# Designing a nanobody against a Weissella UPF0342 protein

The target is the UPF0342 protein IV68_GL000114 from Weissella.

Target sequence, possibly one domain of the protein: MVNIFDNVNAVATDLRETPQFKNLAEALKQVRANEEANTLFTNFQKAQYALNQAIQSGQEPEEAQMKEWQTIASDMEKFDELKRLMESEQALNQLLTQINNTITQPISELYAQK

Starting nanobody, numbered sequentially along the chain: QVQLVESGGGLVQAGGSLRLSCTASGRTDDIILYAWFRQAPGKEREFLATVFRIGGYTYYMDSVKGRFTISRDKGKNTVYLQMDSLKPEDTAVYYCTALVDDDPIKRYWGQGTQVTVSS

Co-folded model of the target and the binder:
């Protein structure tokens, strides 16, 4: 019997050793050390939560929510710590997408069979 | 004053893949985000995915998460929708859109590209 979660736990352990994870951890540390940057990041997290709630409801987010998010994101680019954080988050999300694609490829192959 | 041109649609077998492209022209520096929508015959338009110009953050509807990937090429003002593991129910006209801070914020639409998934 195959225990898929032994391998899933191993992937999670290995994830911590990736440059993507380490870069994110360092970026968060630097943001937390700058009170103005940390406050702006907190506001970004609140705006992102509100945007995600709209998406989960199956509706396009309201224009005002998108503009608020864009303004906060633009303000975040004024801080090197926040720029590195955004870059680190993108890199990690790309890695997670690659992992998901690899894991789900056998399912895609089943549907491609005739 | 943003124009959007989609390409990459066509006919594909179930389980196959297509990559849609959308190239923006005009006031592209004022674009807040790109989004893909689709509309199947007799159905309302359905939001699929968003990518923000600043930060590059992405959001997906649950129905396509894991199968569709939105991305962009900053150098070409081009956004992509990679569609994998396609199903017949993905058959629709796919629209590229952009929200632009045109004071006020306006949404611009492409003409759409047809995607047909055969069993």
């Amino acid at each position: 019997m195959v225990n898929i979660f032994d391998n899933v736990n191993a992937v999670a352990t290995d994830l911590r050793e990736t440059p993507q994870f380490k870069n994110l951890a360092e970026a968060l540390k630097q943001v937390r050390a700058n009170e103005e940057a940390n406050t702006l990041f907190t506001n970004f997290q609140k705006a992102q939560y509100a945007l995600n709630q709209a998406i989960q409801s199956g509706q396009e987010p309201e224009e005002a929510q998108m503009k608020e998010w864009q303004t906060i994101a633009s303000d975040m680019e004024k801080f090197d710590e926040l720029k590195r954080l955004m870059e680190s988050e993108q890199a990690l999300n790309q890695l997670l997408t690659q992992i998901n694609n690899t894991i789900t490829q056998p399912i895609s192959e089943l549907y491609a069979q005739k | 004053q943003v124009q959007l041109v989609e390409s990459g649609g066509g006919l594909v077998q179930a389980g196959g893949s297509l990559r849609l492209s959308c190239t923006a022209s005009g006031r592209t520096d004022d674009i807040i985000l790109y989004a893909w929508f689709r509309q199947a015959p007799g159905k309302e338009r359905e939001f699929l995915a968003t990518v923000f110009r600043i930060g590059g953050y992405t959001y997906y509807m649950d129905s396509v998460k894991g199968r569709f990937t939105i991305s962009r090429d900053k150098g070409k003002n081009t956004v992509y929708l990679q569609m994998d593991s396609l199903k017949p129910e993905d058959t629709a006209v796919y629209y590229c859109t952009a929200l632009v801070d045109d004071d006020p914020i306006k949404r611009y639409w492409g003409q759409g590209t047809q995607v047909t998934v055969s069993s």

All structures here are computed, so every effect on binding is a prediction rather than a measurement.

## CDR2 and CDR1 against the target's helices

The binder's F52, in CDR2, rests against the target's L51 and W69. What does F52→M do? Predicted binding is weaker than for the starting design, and the candidate has no reliable placement on the target. Methionine is still hydrophobic, but a flexible chain may hold this patch less securely than a flat ring.

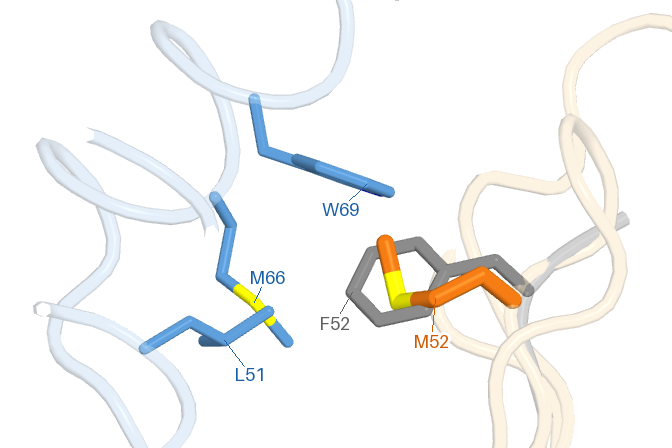
F52→M beside target L51, M66 and W69, with the old side chain gray, the new one orange and target residues blue. Only one of the repeated predictions is pictured each time, with dashes for its possible hydrogen bonds; some don't hold up in repeat predictions, and the text doesn't count them.

Also in CDR2, I54 touches target A73 and E77, while Y59 lies against target Q48 and I55 and hydrogen-bonds to Q48. How do I54→R and Y59→W fare together? They score below the start, and the complex becomes uncertain. Arginine could in principle pair with E77, but tryptophan adds bulk and removes tyrosine's hydroxyl. Either change could be responsible.

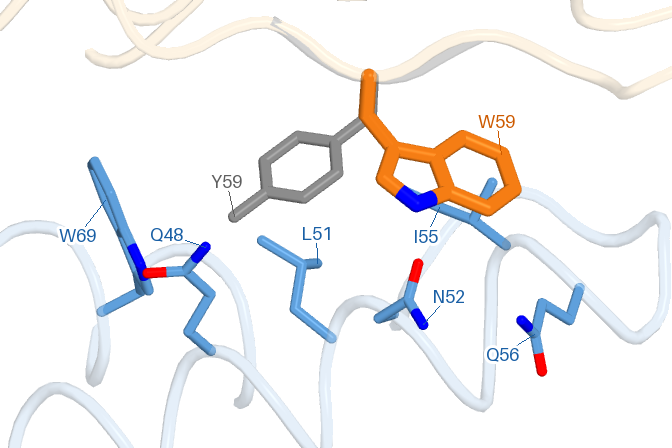
Y59→W laid onto the earlier pose, near target Q48, N52 and I55.

In CDR1, I32 contacts target Q70. CDR2's Y57 nestles among target F44, W69, M86 and E89, hydrogen-bonding to E89. What about I32→W with Y57→F? This is expected to be a weaker binder, with no dependable docking. Phenylalanine cannot make the E89 bond, though crowding by the tryptophan is another possible cause.

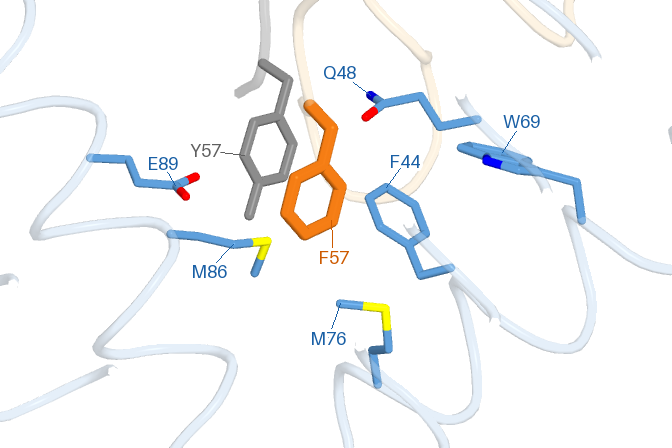
Y57→F among target F44, W69, M86 and E89.

## CDR3 position 105 and the CDR1 and CDR2 contacts

CDR3's I105 leans on target E63 and K67. How does I105→E suit those charged neighbours? It is predicted to be harmful, and the binder's position is left in doubt. Glutamate might attract K67, but it could also repel E63, and it gives up a nonpolar surface that can lie along their carbon chains.

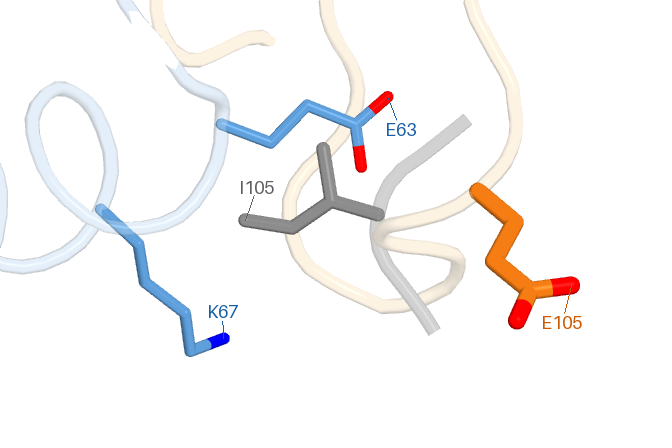
I105→E laid onto the earlier pose, beside target E63 and K67.

What happens with Y59→D, at the contact with target Q48 and I55, plus I105→L beside target E63 and K67? Predicted binding weakens, and no convincing complex emerges. Aspartate is short and charged where a ring used to pack, which seems the likelier cost, but leucine's different branching cannot be cleared.

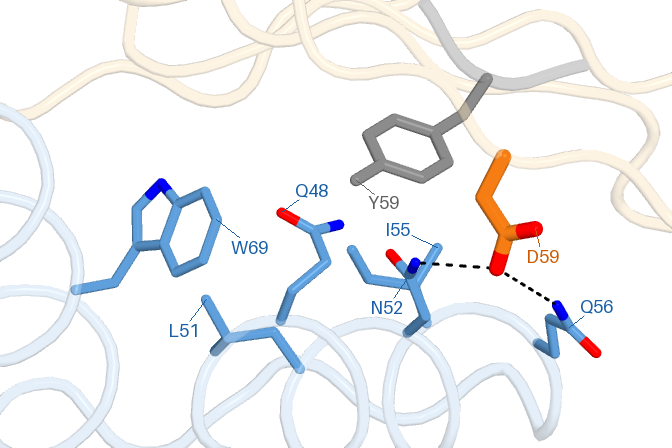
Y59→D near target Q48, N52 and I55.

CDR1's L33 touches target M66. Where does L33→G lead when paired with Y57→F, at the hydrogen bond to target E89? The candidate scores below the start and lacks a trustworthy pose. Glycine removes a hydrophobic side chain, and phenylalanine removes the hydroxyl. Both candidates carrying Y57→F have lost ground, but neither isolates it.

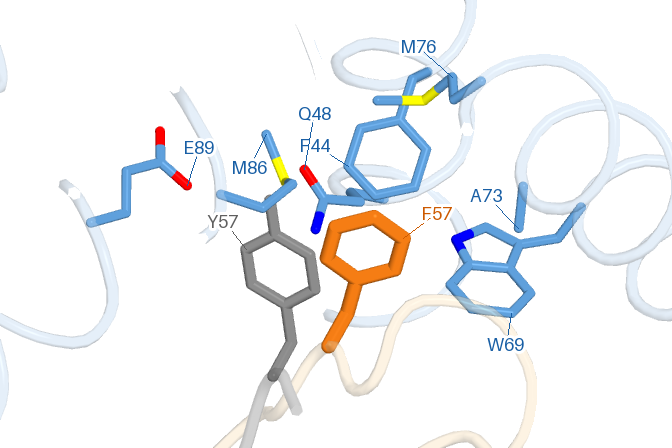
Y57→F with target F44, Q48, W69, M86 and E89.

Suppose F52→M, against target L51 and W69, comes with T58→A, at a CDR2 position with no lasting target contact? The pair is predicted to be harmless, about level with the start, which remains the running best. M52 keeps both partners and A58 stays out of contact. New backbone hydrogen bonds join binder Y60 to target Q56 and binder G66 to target N100. Since F52→M alone did worse, T58→A may compensate indirectly, though its own contacts do not show how.

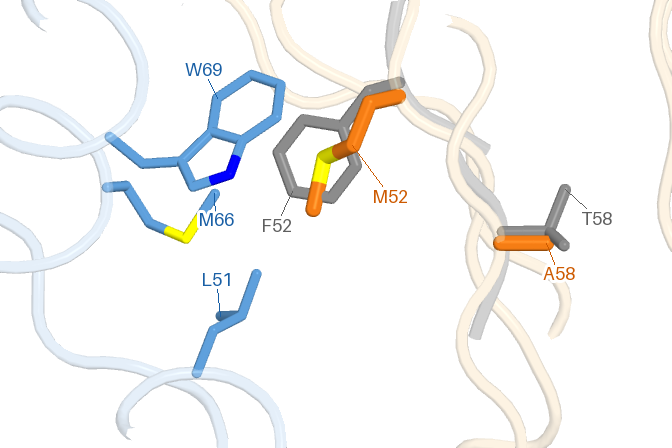
F52→M and T58→A, with target L51, M66 and W69.

What if the isoleucine against target E63 and K67 is trimmed, I105→A? A weaker binder is expected, and its placement is unresolved. Alanine brings no charge, so repulsion cannot explain this result. Lost nonpolar contact or an altered loop shape could account for both the alanine and the glutamate.

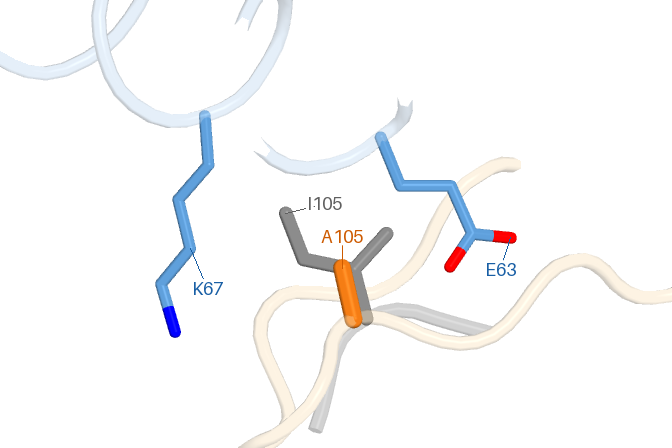
I105→A beside target E63 and K67.

Next, I54→V shortens the side chain touching target A73 and E77, and Y59→K replaces the ring at target Q48 and I55. What follows? The combination is predicted to be harmful, with no well-defined binding position. Lysine can donate hydrogen bonds but offers no flat face. Every replacement of Y59 so far has had a companion change, so the case for tyrosine is only suggestive.

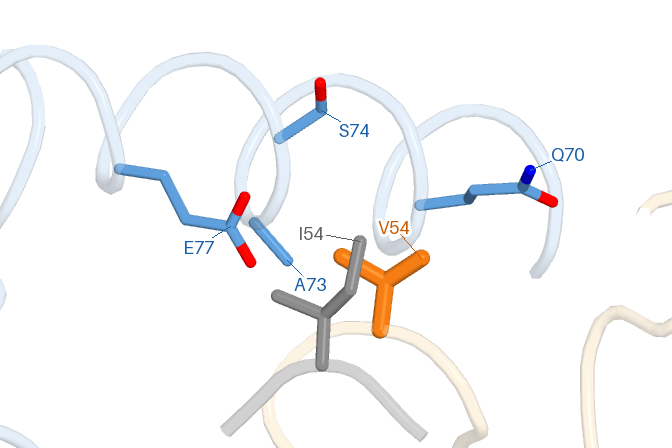
I54→V near target Q70, A73, S74 and E77.

CDR2's G55 hydrogen-bonds to target Q90 through its backbone. What is the effect of G55→I? Predicted binding is weaker, and the docking becomes unreliable. Glycine permits close approach and backbone angles that a branched residue resists, so isoleucine probably crowds the site or distorts the turn.

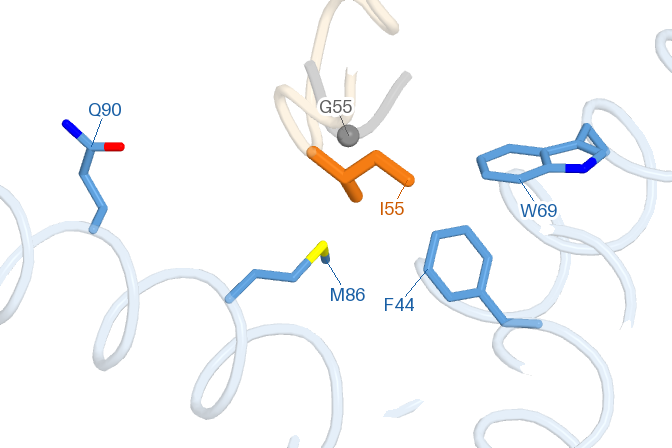
G55→I near target F44, W69, M86 and Q90.

How does a larger ring, F52→W, do against target L51 and W69? It scores below the start, without a credible arrangement on the target. Being aromatic is apparently not enough. With methionine also worse on its own, the site seems to favor phenylalanine's particular size and shape.

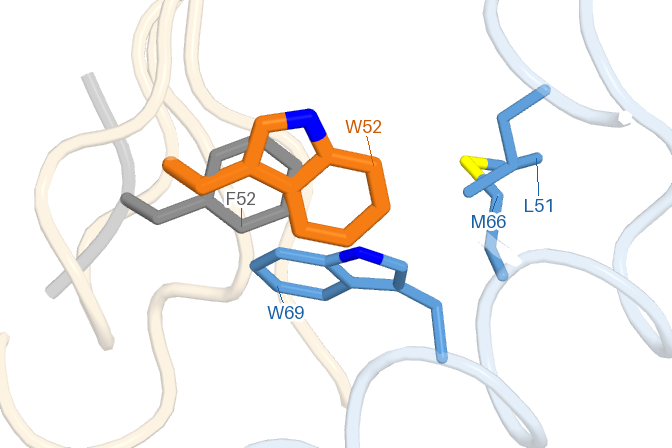
F52→W beside target L51, M66 and W69.

Now take I32→Q, next to target Q70, with I105→R, next to target E63 and K67. How do these polar replacements fare? The candidate is expected to be a weaker binder, and its pose is uncertain. Hydrogen bonds and a salt bridge are conceivable, but both changes surrender compact hydrophobic contacts, and arginine might repel K67.

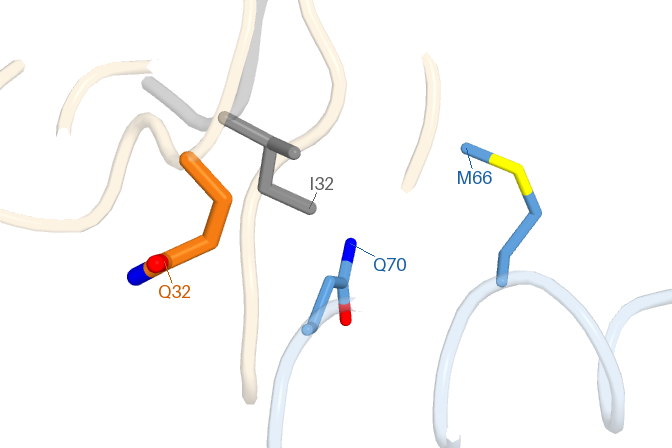
I32→Q near target M66 and Q70.

Y57 touches target F44, W69 and M86 as well as acidic E89. What does Y57→K make of that setting? It is predicted to be harmful, leaving no clear docking. Lysine could pair with E89, but its neighbours are largely hydrophobic. Tyrosine probably suits the site by supplying both a ring and a hydrogen-bond donor, which neither lysine nor phenylalanine does.

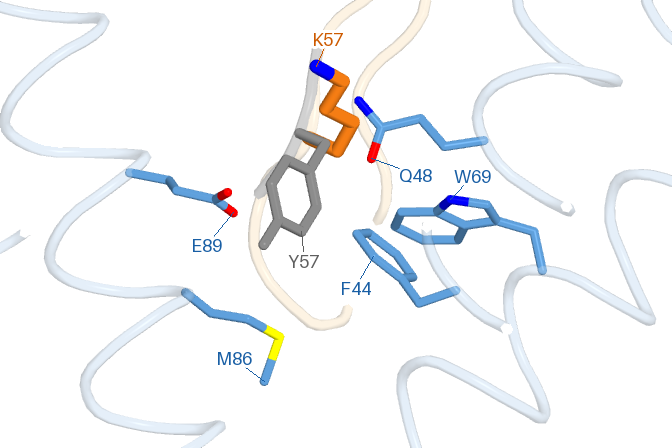
Y57→K laid onto the earlier pose, among target F44, W69, M86 and E89.

## The CDR3 loop and neighbouring CDR1

CDR3's V100 has no steady partner, while I105 meets target E63 and K67. What comes of V100→I with I105→P? Predicted binding is stronger, and both changes are carried forward in a new running best.

P105 packs against target M66, which I100 just grazes. Binder F37 gains contact with target I55, binder Y59 with target Y49, and binder R107 hydrogen-bonds to the backbone of target G58. Binder I32 loses target Q70, and the salt bridge from binder D101 to target K67 goes. Proline restricts the backbone and may reshape the loop as the other residues tried at 105 cannot, but the two changes cannot be credited separately.

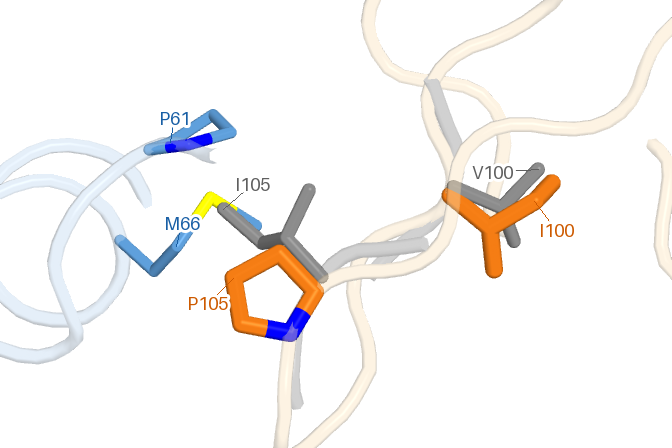
I105→P and V100→I near target P61 and M66, with the old binder laid onto the new pose.

In this running best, CDR3's L99 sits against target I55 and P61. What does L99→W bring? Predicted binding is far weaker, and the complex can no longer be placed with confidence. The double ring is probably too bulky for the space that leucine fills.

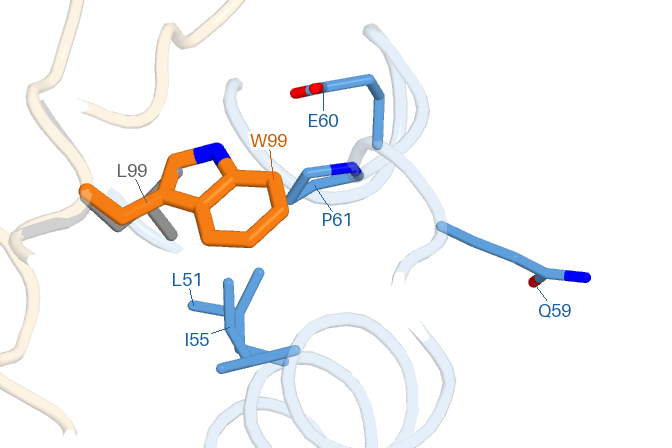
L99→W laid onto the earlier pose, near target L51, I55 and P61.

CDR1's L33 now also rests on target I55. What about L33→S? It scores below the running best, and the binder shifts. S33 only brushes target M66. Binder I32 trades target W69 for K67 and Q70, binder F37 trades target I55 for E60, and binder F47 loses target Q56. Leucine's bulk seems to help seat the binder, which would also fit the earlier glycine candidate.

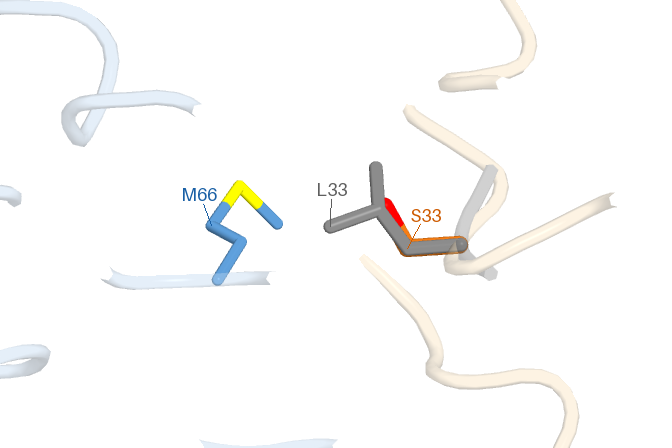
L33→S near target M66, with the old binder laid onto the new pose.

CDR3's P104, just before the new proline, makes no consistent target contact. How does P104→G turn out? This candidate is expected to be a far stronger binder and becomes the running best.

G104 itself only skims target E63 and M66. Over in CDR2, I54 gains target F44 and W69, and G55 recovers its backbone hydrogen bond to target Q90. Binder F37 leaves target I55, Y59 loses its hydrogen bond to target Q48, and D101 loses a contact with target Q70. The benefit is probably indirect: glycine may relax the stiff pair of prolines and let CDR2 settle more closely.

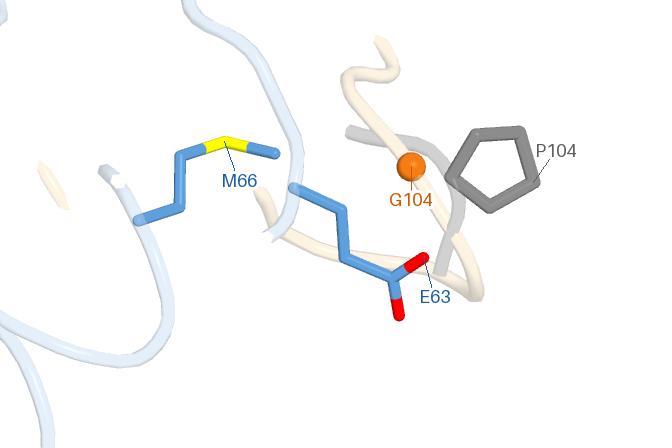
P104→G beside target E63 and M66.

CDR3's D103 lies close to target E63, negative beside negative. What does the neutral amide in D103→N do? It is predicted to be harmless, with no clear gain, and is not kept. N103 makes only slight contact with E63, and binder Y59 stops packing against target Q48. The repulsion may be mild to begin with, or its relief may be offset by that loss.

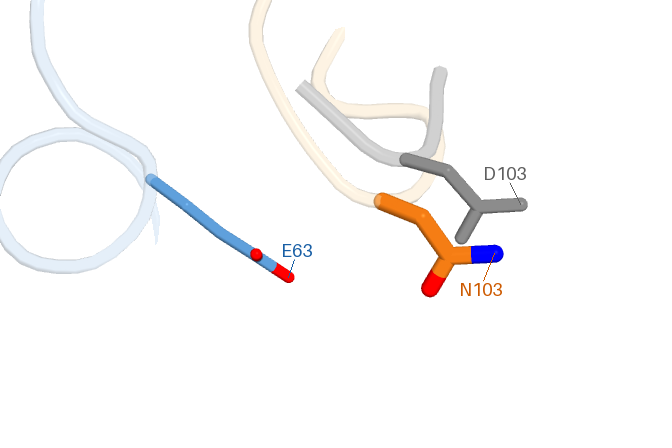
D103→N beside target E63.

## The isoleucines of CDR1 and CDR2

Binder I32 now touches target M66, W69 and Q70, and binder I54 touches target F44, W69 and M86. What is the result of I32→V with I54→F? The candidate scores far below the running best.

V32 loses Q70, while F54 keeps the old partners and adds target A73, M76 and E77. Binder D101 gains target Q70 and P105 gains target E63. However, Y57 loses target F41, and Y59 loses both its packing and its backbone hydrogen bond with target Y49. The larger ring may push CDR2 out of position, though the valine could contribute. Touching more residues need not mean a better fit.

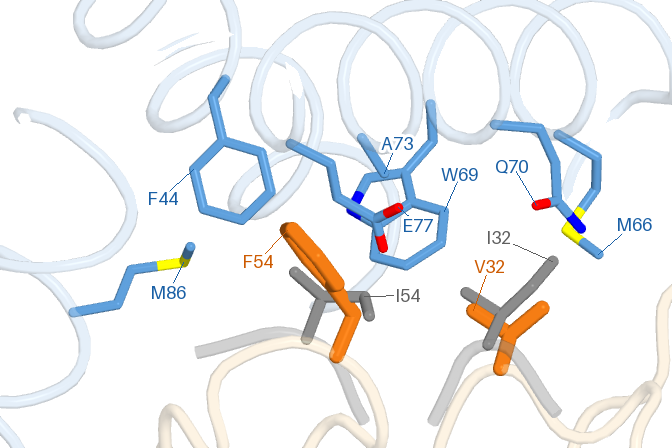
I54→F and I32→V among target F44, M66, W69, Q70, A73 and M86.

## What this target wants from a binder

The best design overall carries V100→I, P104→G and I105→P. It has a confidently modelled interface and is expected to be a far stronger binder than the start.

Its sequence: QVQLVESGGGLVQAGGSLRLSCTASGRTDDIILYAWFRQAPGKEREFLATVFRIGGYTYYMDSVKGRFTISRDKGKNTVYLQMDSLKPEDTAVYYCTALIDDDGPKRYWGQGTQVTVSS

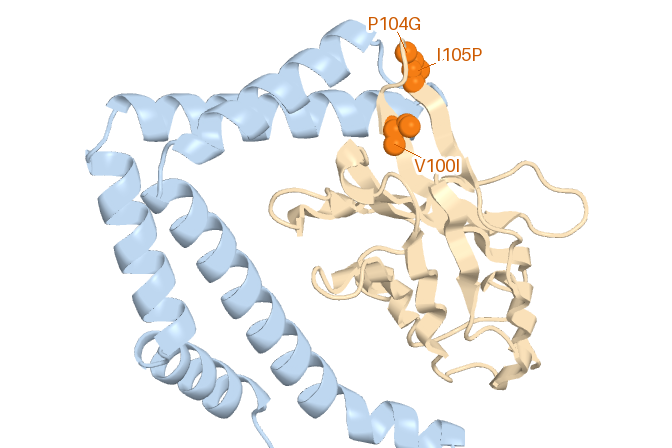
The final complex, with the target pale blue, the binder pale orange and the side chains that differ from the start as orange spheres.

The predictions favor a closely fitted CDR2. They support phenylalanine at 52, against target L51 and W69, and glycine at 55, bonding to target Q90. Tyrosine at 57 covers target F41, F44 and M86 and bonds to E89. Isoleucine at 54, against target F44, W69 and M86, and tyrosine at 59, along target Q48, Y49 and N52, also look worth keeping, though they were changed only in pairs.

Elsewhere, medium-sized hydrophobic residues are favored: binder I32 on target M66 and W69, L33 on target I55, and L99 on target P61 and M66. The best CDR3 has flexible glycine at 104 and proline at 105, alongside I100. Its salt bridges, binder D101 to target K67 and binder R107 to target E60, were never tested directly.

The predictions argue against tryptophan at 52 or 99, a bulky residue at 55, a small one at 33, and swapping a packing side chain for a charge merely because an opposite charge is nearby. They also favor examining loop residues with little target contact, since the one large predicted gain comes from such a position.